# Edits to a nanobody designed against a bacterial DUF2007 protein

The starting design was a 119-residue nanobody (VHH), modelled against a mostly helical face of a bacterial DUF2007 domain-containing protein. Nothing here was measured: the structures were predicted, and every judgment about binding was inferred from them.

Target sequence: MAELVRTNDPVAISVVEGLLTSAEIPYEVADRNMSVLDGLIEVIKVRILVPDERAADARELMAEAELGDWLSG

Starting nanobody: DVQLVESGGGLVQAGGSLRLSCAASGFTISDYGMYWGRQAPGKGREWVSGIYGRKGFPAYAKSVKGRFTISRDNAKNTLYLQMNNLKPEDTALYYCARTDPGYHRKHYWGQGTQVTVSS

Modelled complex:
């Protein structure tokens, strides 16, 4: 699994999930529940992970959506 | 000045349809990510659907996929949300928003339009 995005912005999480689902790219969301419990104070950012063999496709999708600034590394 | 004005909300029976419009001024909608969000009473804001990139890639929350369709008319500088098969849980204030580039959140939101779905 490769990290695509790391963020505590709930809108950004929803957007990336929606894009990956629409492109039929499987993904996992790590640490989601930890950020919810802290309210306005972020302790652990949520990570969106994709299979290694789909990482290039996912990164290209983000670039074509003009959301490349959201990518990890 | 950036301005977003939503319209098309109302009271509708479950199973019914509504079409929301968002008239944008002060910027060109095709230059930005645009989305619809909603907020039910006593709940946080929920992203519903967005359209991203110059090619216009649509994306949907799982709860609305297959029932809602986002579109934009670049000539009218207007964003739309066609909502079909509405359910009482879709009751919320619906607002359109512009996502600014970069990681820092500056989102411009309209005042919203109320959608109420009776059972």

Residues are numbered sequentially along each chain, not by an antibody convention. The nanobody made much of its contact through CDR2. Its Tyr52 lay against the target's Val15, Ala65 and Leu67, its Phe57 against Glu64 and Ala65, and its Ala59 against Gly18 and Leu19. In the same loop, Gly53 shared a backbone hydrogen bond with the target's Ala65, and Arg54 paired with the target's Glu66. The framework residue Trp47 covered the target's Ser14, Val15 and Gly18. Tyr35 of CDR1 and His107 of CDR3 both met the target's Val11, while Thr99 and Arg105, also in CDR3, reached the target's Trp70 and Asp9, respectively. Each variant was made from the best design so far, the incumbent, and compared with it.

1. The first variant had phenylalanine in place of Tyr52, the CDR2 residue resting on the target's Val15, Ala65 and Leu67. Predicted binding was essentially unchanged, and the starting design remained the incumbent. The new ring kept those neighbors and also touched the target's Leu19. This patch is hydrophobic, so the ring probably did the work, with little contribution from the hydroxyl.

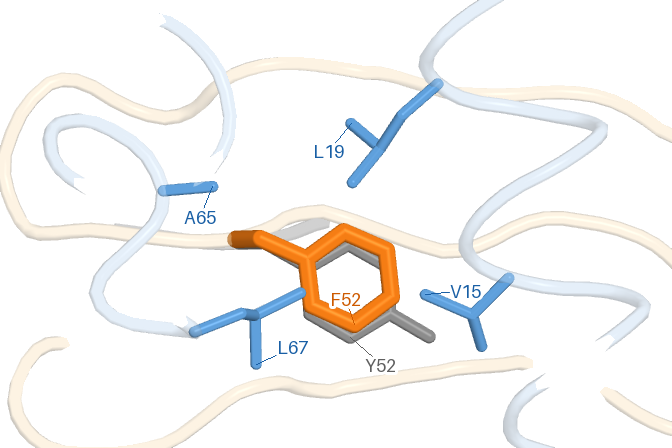
Phenylalanine (orange) in place of the binder's Tyr52 (gray), with target residues Val15, Leu19, Ala65 and Leu67 in blue. These views use one predicted model apiece and draw its polar contacts as dashes; some don't hold up in repeat predictions, and the text doesn't count them.

2. Glutamate went in place of Phe57, whose ring in CDR2 lay along the target's Glu64 and Ala65. The calculation strongly disfavored this variant. It could not be placed reliably on the target, so there were no new contacts to read. The likely trouble was that the edit removed a nonpolar surface and brought a negative charge close to the target's acidic Glu64.

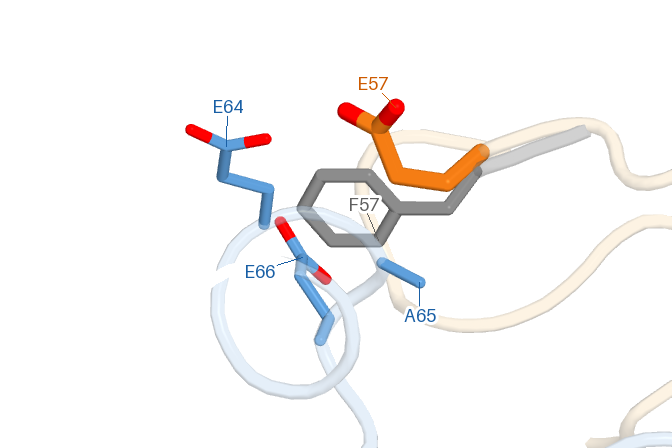
Glutamate in place of Phe57, with the earlier binder superimposed on the new pose, near the target's Glu64, Ala65 and Glu66.

3. This variant carried methionine in place of Gly53, where the CDR2 main chain was hydrogen-bonded to that of the target's Ala65. It was predicted to bind far more weakly, and the model settled on no trustworthy arrangement of the complex. Glycine allows close approach and backbone angles that other residues adopt poorly, and either property may have mattered here.

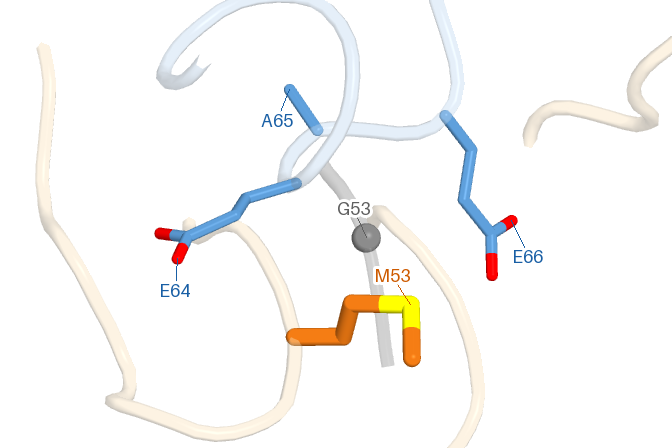
Methionine in place of Gly53, beside the target's Glu64, Ala65 and Glu66.

4. In CDR3, aspartate was put in place of Tyr103, which had no consistent contact with the target. The edit was expected neither to enhance nor to reduce affinity, and it was not kept. The aspartate found no regular partner either. Such a large change in size and charge was presumably tolerated because the position lay outside the interface.

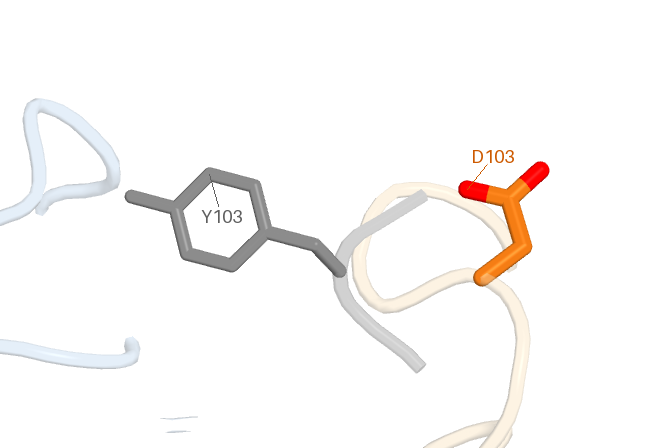
Aspartate in place of Tyr103, with the earlier binder superimposed on the new pose and no target residue near enough to be drawn.

5. Next came threonine in place of Ala59, a CDR2 residue set against Gly18 and Leu19 on a target helix. This was predicted to weaken binding. The modelled pose became uncertain, leaving only the earlier geometry to reason from. A glycine lets a partner come very near a helix, and the space that suited alanine's methyl group may have been too tight for a branched, partly polar side chain.

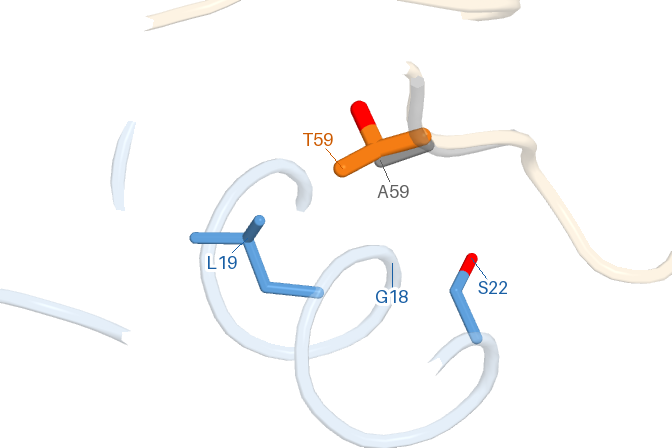
Threonine in place of Ala59, with the target's Gly18, Leu19 and Ser22.

6. Histidine was tried in place of Pro101, a CDR3 residue that only grazed the target's Asp69. The calculation had no real preference between this variant and the incumbent, so proline stayed. The histidine brushed the target's Glu66 and Asp69, while the binder's Phe57 lost contact with the target's Ala65. Position 101 seemed too peripheral for this exchange to matter.

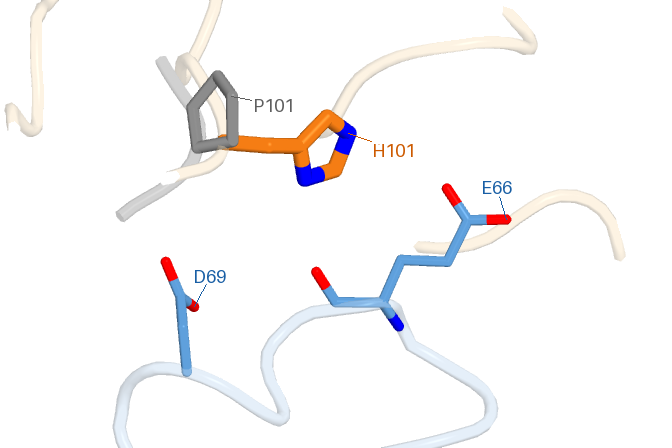
Histidine in place of Pro101, near the target's Glu66 and Asp69.

7. Here leucine stood in place of Gly53, the backbone partner of the target's Ala65. The variant was expected to be a much weaker binder, and it yielded no dependable model of the complex. Branched leucine thus fared like flexible methionine, which suggested that the difficulty lay in having a sizable side chain there, whatever its shape.

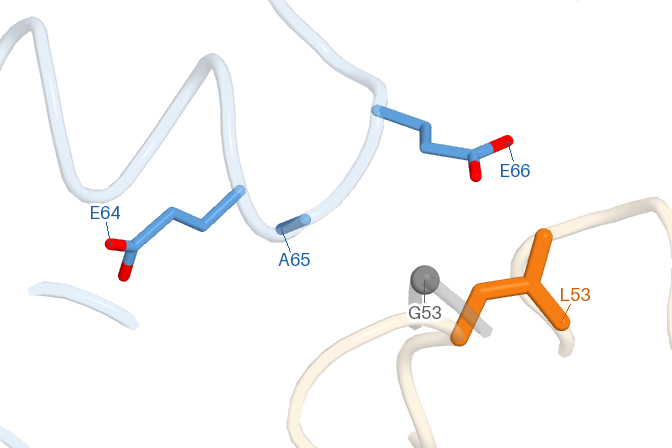
Leucine in place of Gly53, with the target's Glu64, Ala65 and Glu66.

8. Two CDR2 edits came together: tyrosine in place of Arg54 and glutamine in place of Phe57. The arginine had lain against the target's Glu66, making a salt bridge and a backbone hydrogen bond, and the phenylalanine had covered the target's Glu64 and Ala65. The pair was disfavored by the calculation, and the nanobody's position on the target was left in doubt. Loss of the charge pair, loss of the nonpolar ring, or both could have been responsible.

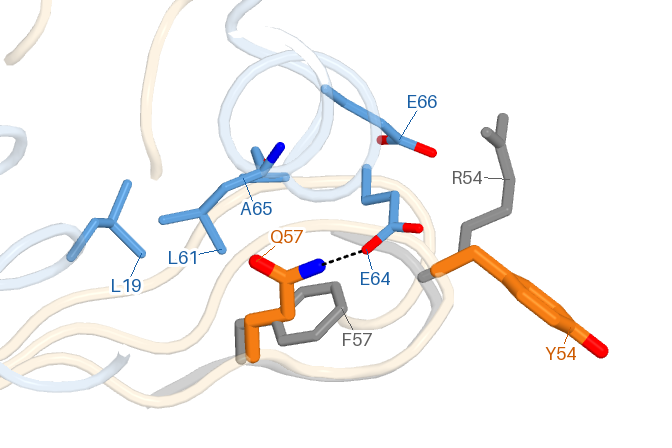
Tyrosine in place of Arg54 and glutamine in place of Phe57, with the target's Leu19, Leu61, Glu64, Ala65 and Glu66.

9. In CDR1, lysine went in place of Tyr35, which leaned on the target's Val11. The edit was expected to reduce affinity. No reliable pose emerged, but valine offers nothing to compensate a charge, and an aromatic ring was plausibly the better cover for it.

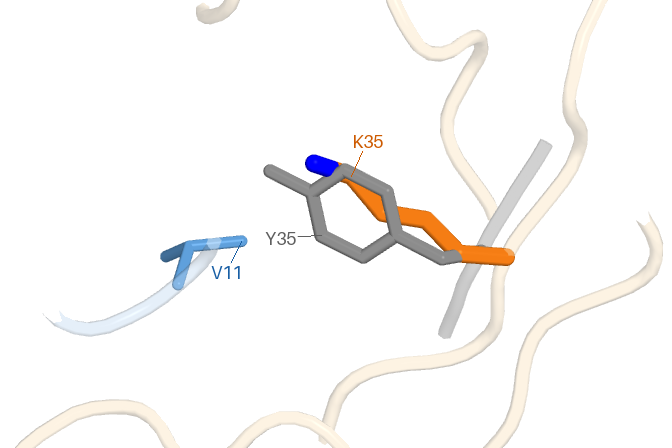
Lysine in place of Tyr35, beside the target's Val11.

10. Isoleucine was put in place of Phe57, the CDR2 neighbor of the target's Glu64 and Ala65. This variant was predicted to bind more tightly and became the incumbent. Isoleucine retained those contacts and also reached the target's Leu61. The binder's framework engaged as well: Tyr60 made a backbone hydrogen bond to the target's Ser22, Lys62 touched the target's Thr21, and Lys65 hydrogen-bonded to the backbone of that threonine. A smaller but still hydrophobic side chain may have let this edge of the nanobody settle closer to the helix.

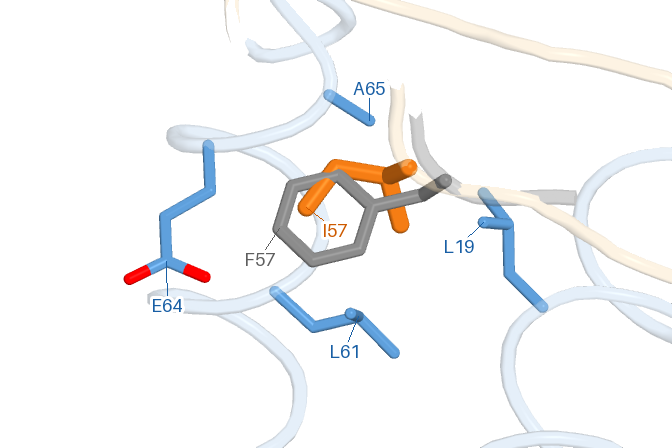
Isoleucine in place of Phe57, with the target's Leu19, Leu61, Glu64 and Ala65.

11. With Ile57 carried forward, leucine went in place of Thr99 in CDR3. The threonine had touched the target's Trp70 in the starting design but made no persistent contact in the incumbent. The calculation favored the edit, and this variant took over as incumbent. Leucine rested against Trp70, probably because its longer, wholly nonpolar side chain could span the gap to the indole ring.

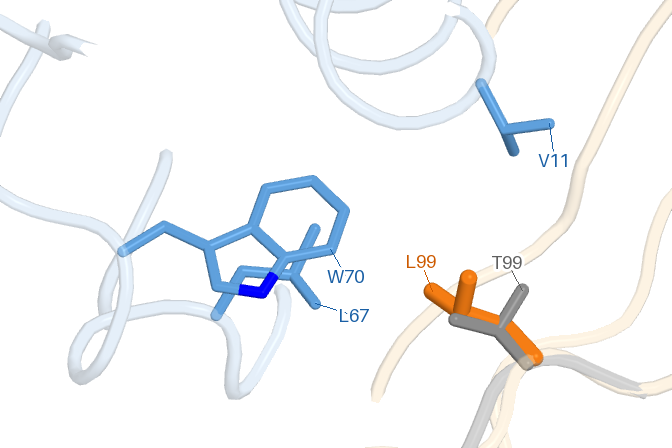
Leucine in place of Thr99, with the target's Val11, Leu67 and Trp70.

12. This variant had histidine in place of Ile57, which in the incumbent contacted the target's Glu64 and Ala65. The edit was predicted to weaken binding greatly. Histidine touched the target's Leu61 and Glu64 and even hydrogen-bonded to the latter, while the binder's Tyr52 picked up the target's Leu19. However, position 57 no longer met Ala65, and the framework contacts from Tyr60 to the target's Ser22 and from Lys62 to its Thr21 disappeared. A new hydrogen bond apparently could not make up for the seating that isoleucine allowed.

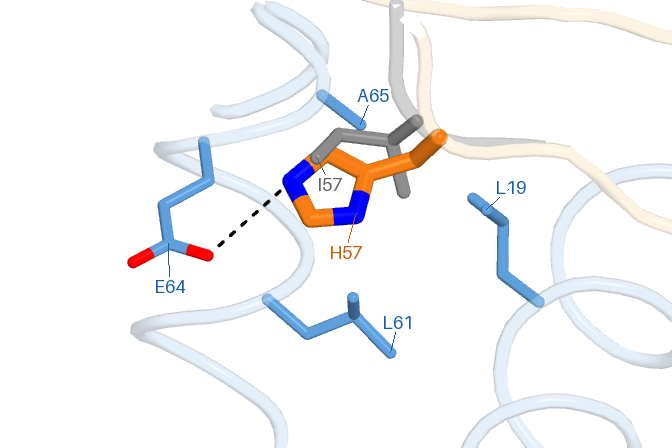
Histidine in place of Ile57, with the target's Leu19, Leu61, Glu64 and Ala65.

13. Tyrosine in place of Ile57 was combined with glycine in place of Arg105. The isoleucine had adjoined the target's Glu64 and Ala65, and the CDR3 arginine by now formed a salt bridge with the target's Asp9 and lay against its Trp70. The result was expected to be a far weaker binder. Tyrosine contacted the target's Leu61, Glu64 and Ala65, glycine made no lasting contact, and the same framework contacts of Tyr60 and Lys62 were lost again. That fitted the idea of a ring at position 57 holding the framework away, although removing the arginine or loosening CDR3 could also have contributed.

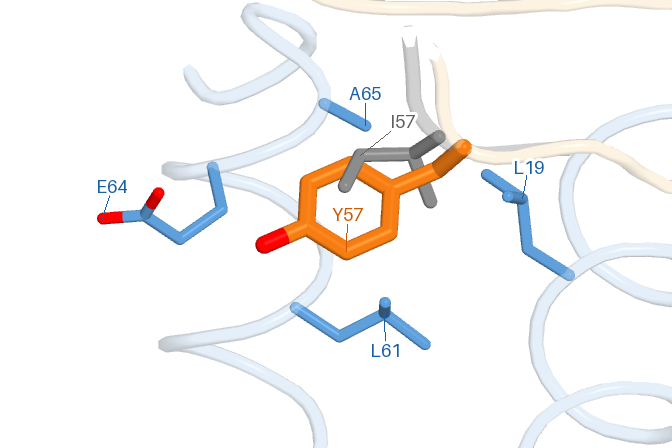
Tyrosine in place of Ile57, with the target's Leu19, Leu61, Glu64 and Ala65.

14. Phenylalanine was tried in place of Leu99, the CDR3 partner of the target's Trp70. The variant was predicted to bind more weakly, so leucine stayed. The ring still met Trp70 and added the target's Val11, so the contacts alone did not explain the result. Perhaps a larger, stiffer side chain fitted the space less comfortably.

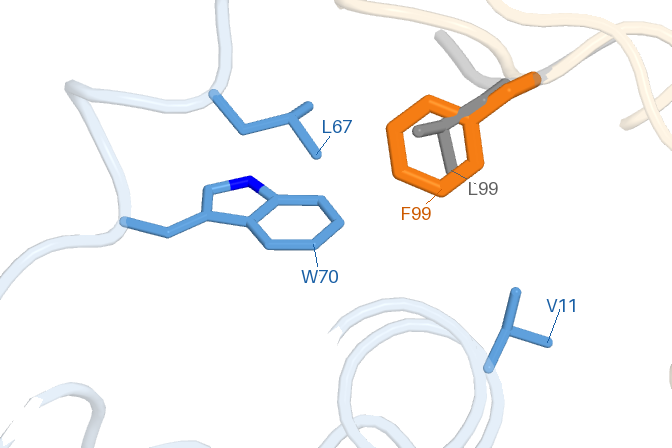
Phenylalanine in place of Leu99, with the target's Val11, Leu67 and Trp70.

15. Phenylalanine in place of Tyr52 was combined with proline in place of Arg105. The tyrosine had sat on the target's Val15, Ala65 and Leu67, and the arginine had engaged its Asp9 and Trp70. Together the edits were predicted to strengthen binding, and both passed into the new incumbent. Phenylalanine kept the same neighbors, whereas proline only skimmed Asp9 and Trp70 and gave up the salt bridge, so the contacts offered no clear reason for the gain. The neutral result of variant 1 hinted at a role for proline, perhaps in stiffening CDR3, but that test had a different background, and neither edit could be credited alone.

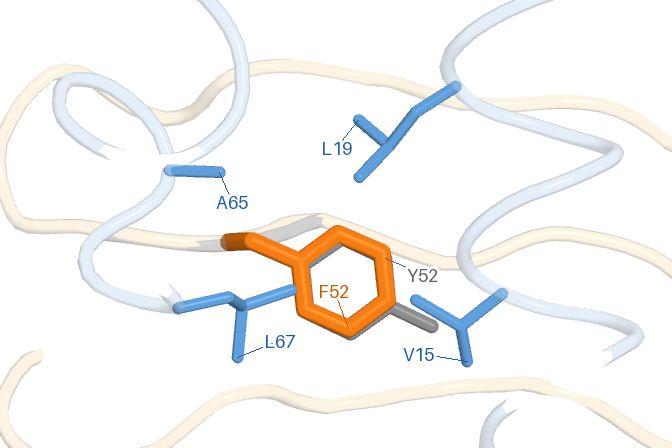
Phenylalanine in place of Tyr52, with the target's Val15, Leu19, Ala65 and Leu67.

16. Arginine went in place of Gly53, whose backbone was still hydrogen-bonded to that of the target's Ala65. The calculation heavily disfavored it, and the incumbent stood. Arginine lay against the target's Ala65 and Glu66, forming a salt bridge with the glutamate and a hydrogen bond to its backbone, and the binder's Phe52 gained the target's Leu19. Yet the original main-chain bond to Ala65 was gone, as were the backbone hydrogen bond from Arg54 to the target's Glu66 and a salt bridge from Lys55 to its Glu64. As suspected for methionine and leucine, a bulky side chain here seemed to disrupt the close fit of CDR2.

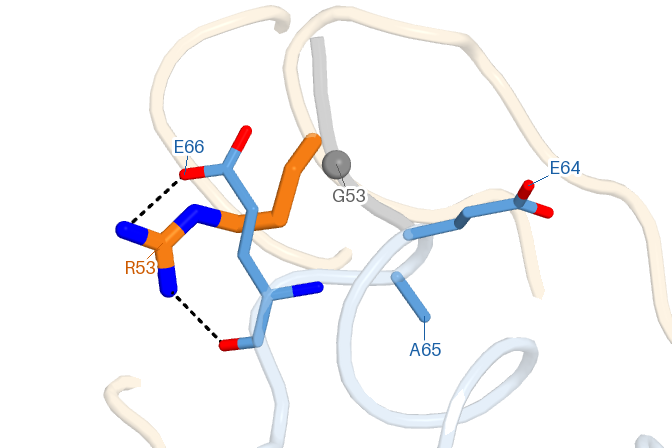
Arginine in place of Gly53, with the target's Glu64, Ala65 and Glu66.

The best design overall was variant 15, with phenylalanine in place of Tyr52, isoleucine in place of Phe57, leucine in place of Thr99 and proline in place of Arg105. It was predicted to bind far more tightly than the starting design, and its interface was modelled with confidence.

Final nanobody: DVQLVESGGGLVQAGGSLRLSCAASGFTISDYGMYWGRQAPGKGREWVSGIFGRKGIPAYAKSVKGRFTISRDNAKNTLYLQMNNLKPEDTALYYCARLDPGYHPKHYWGQGTQVTVSS

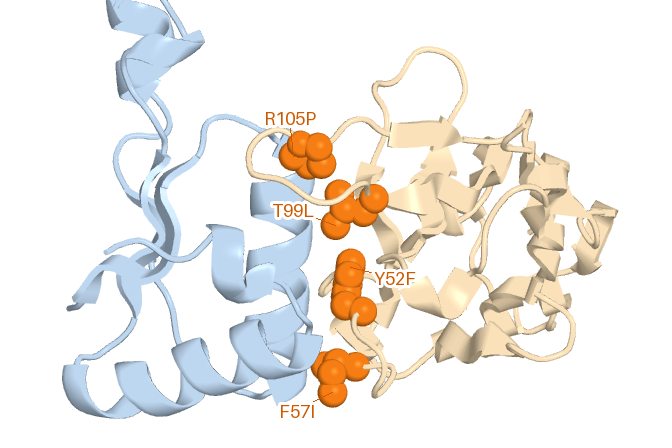
The whole final complex, with the target in pale blue, the binder in pale orange and the side chains that differ from the start as orange spheres.

Against this target, the predictions favored a closely fitted CDR2 backbone surrounded by nonpolar side chains of suitable size. They preferred glycine at binder position 53, bonded to the main chain of the target's Ala65, and alanine over threonine at 59, opposite the target's Gly18. Isoleucine was the best residue tried at 57, where it came with framework contacts to the target's Thr21 and Ser22, and leucine was the best at 99, against the target's Trp70. Either phenylalanine or tyrosine served at 52. The binder's Tyr35, Trp47 and His107 covered the target's helix from Val11 to Gly18, and its Arg54 and Lys55 paired with the target's Glu66 and Glu64, though of these only Tyr35 was edited alone.

The predictions argued against bulky side chains at 53, charged or polar residues at 57, lysine at 35 and phenylalanine at 99. They were indifferent to the edits at 101 and 103, and the best design did without a salt bridge to the target's Asp9. Above all, they favored keeping the loop and framework seated over adding a hydrogen bond or salt bridge at the expense of that fit.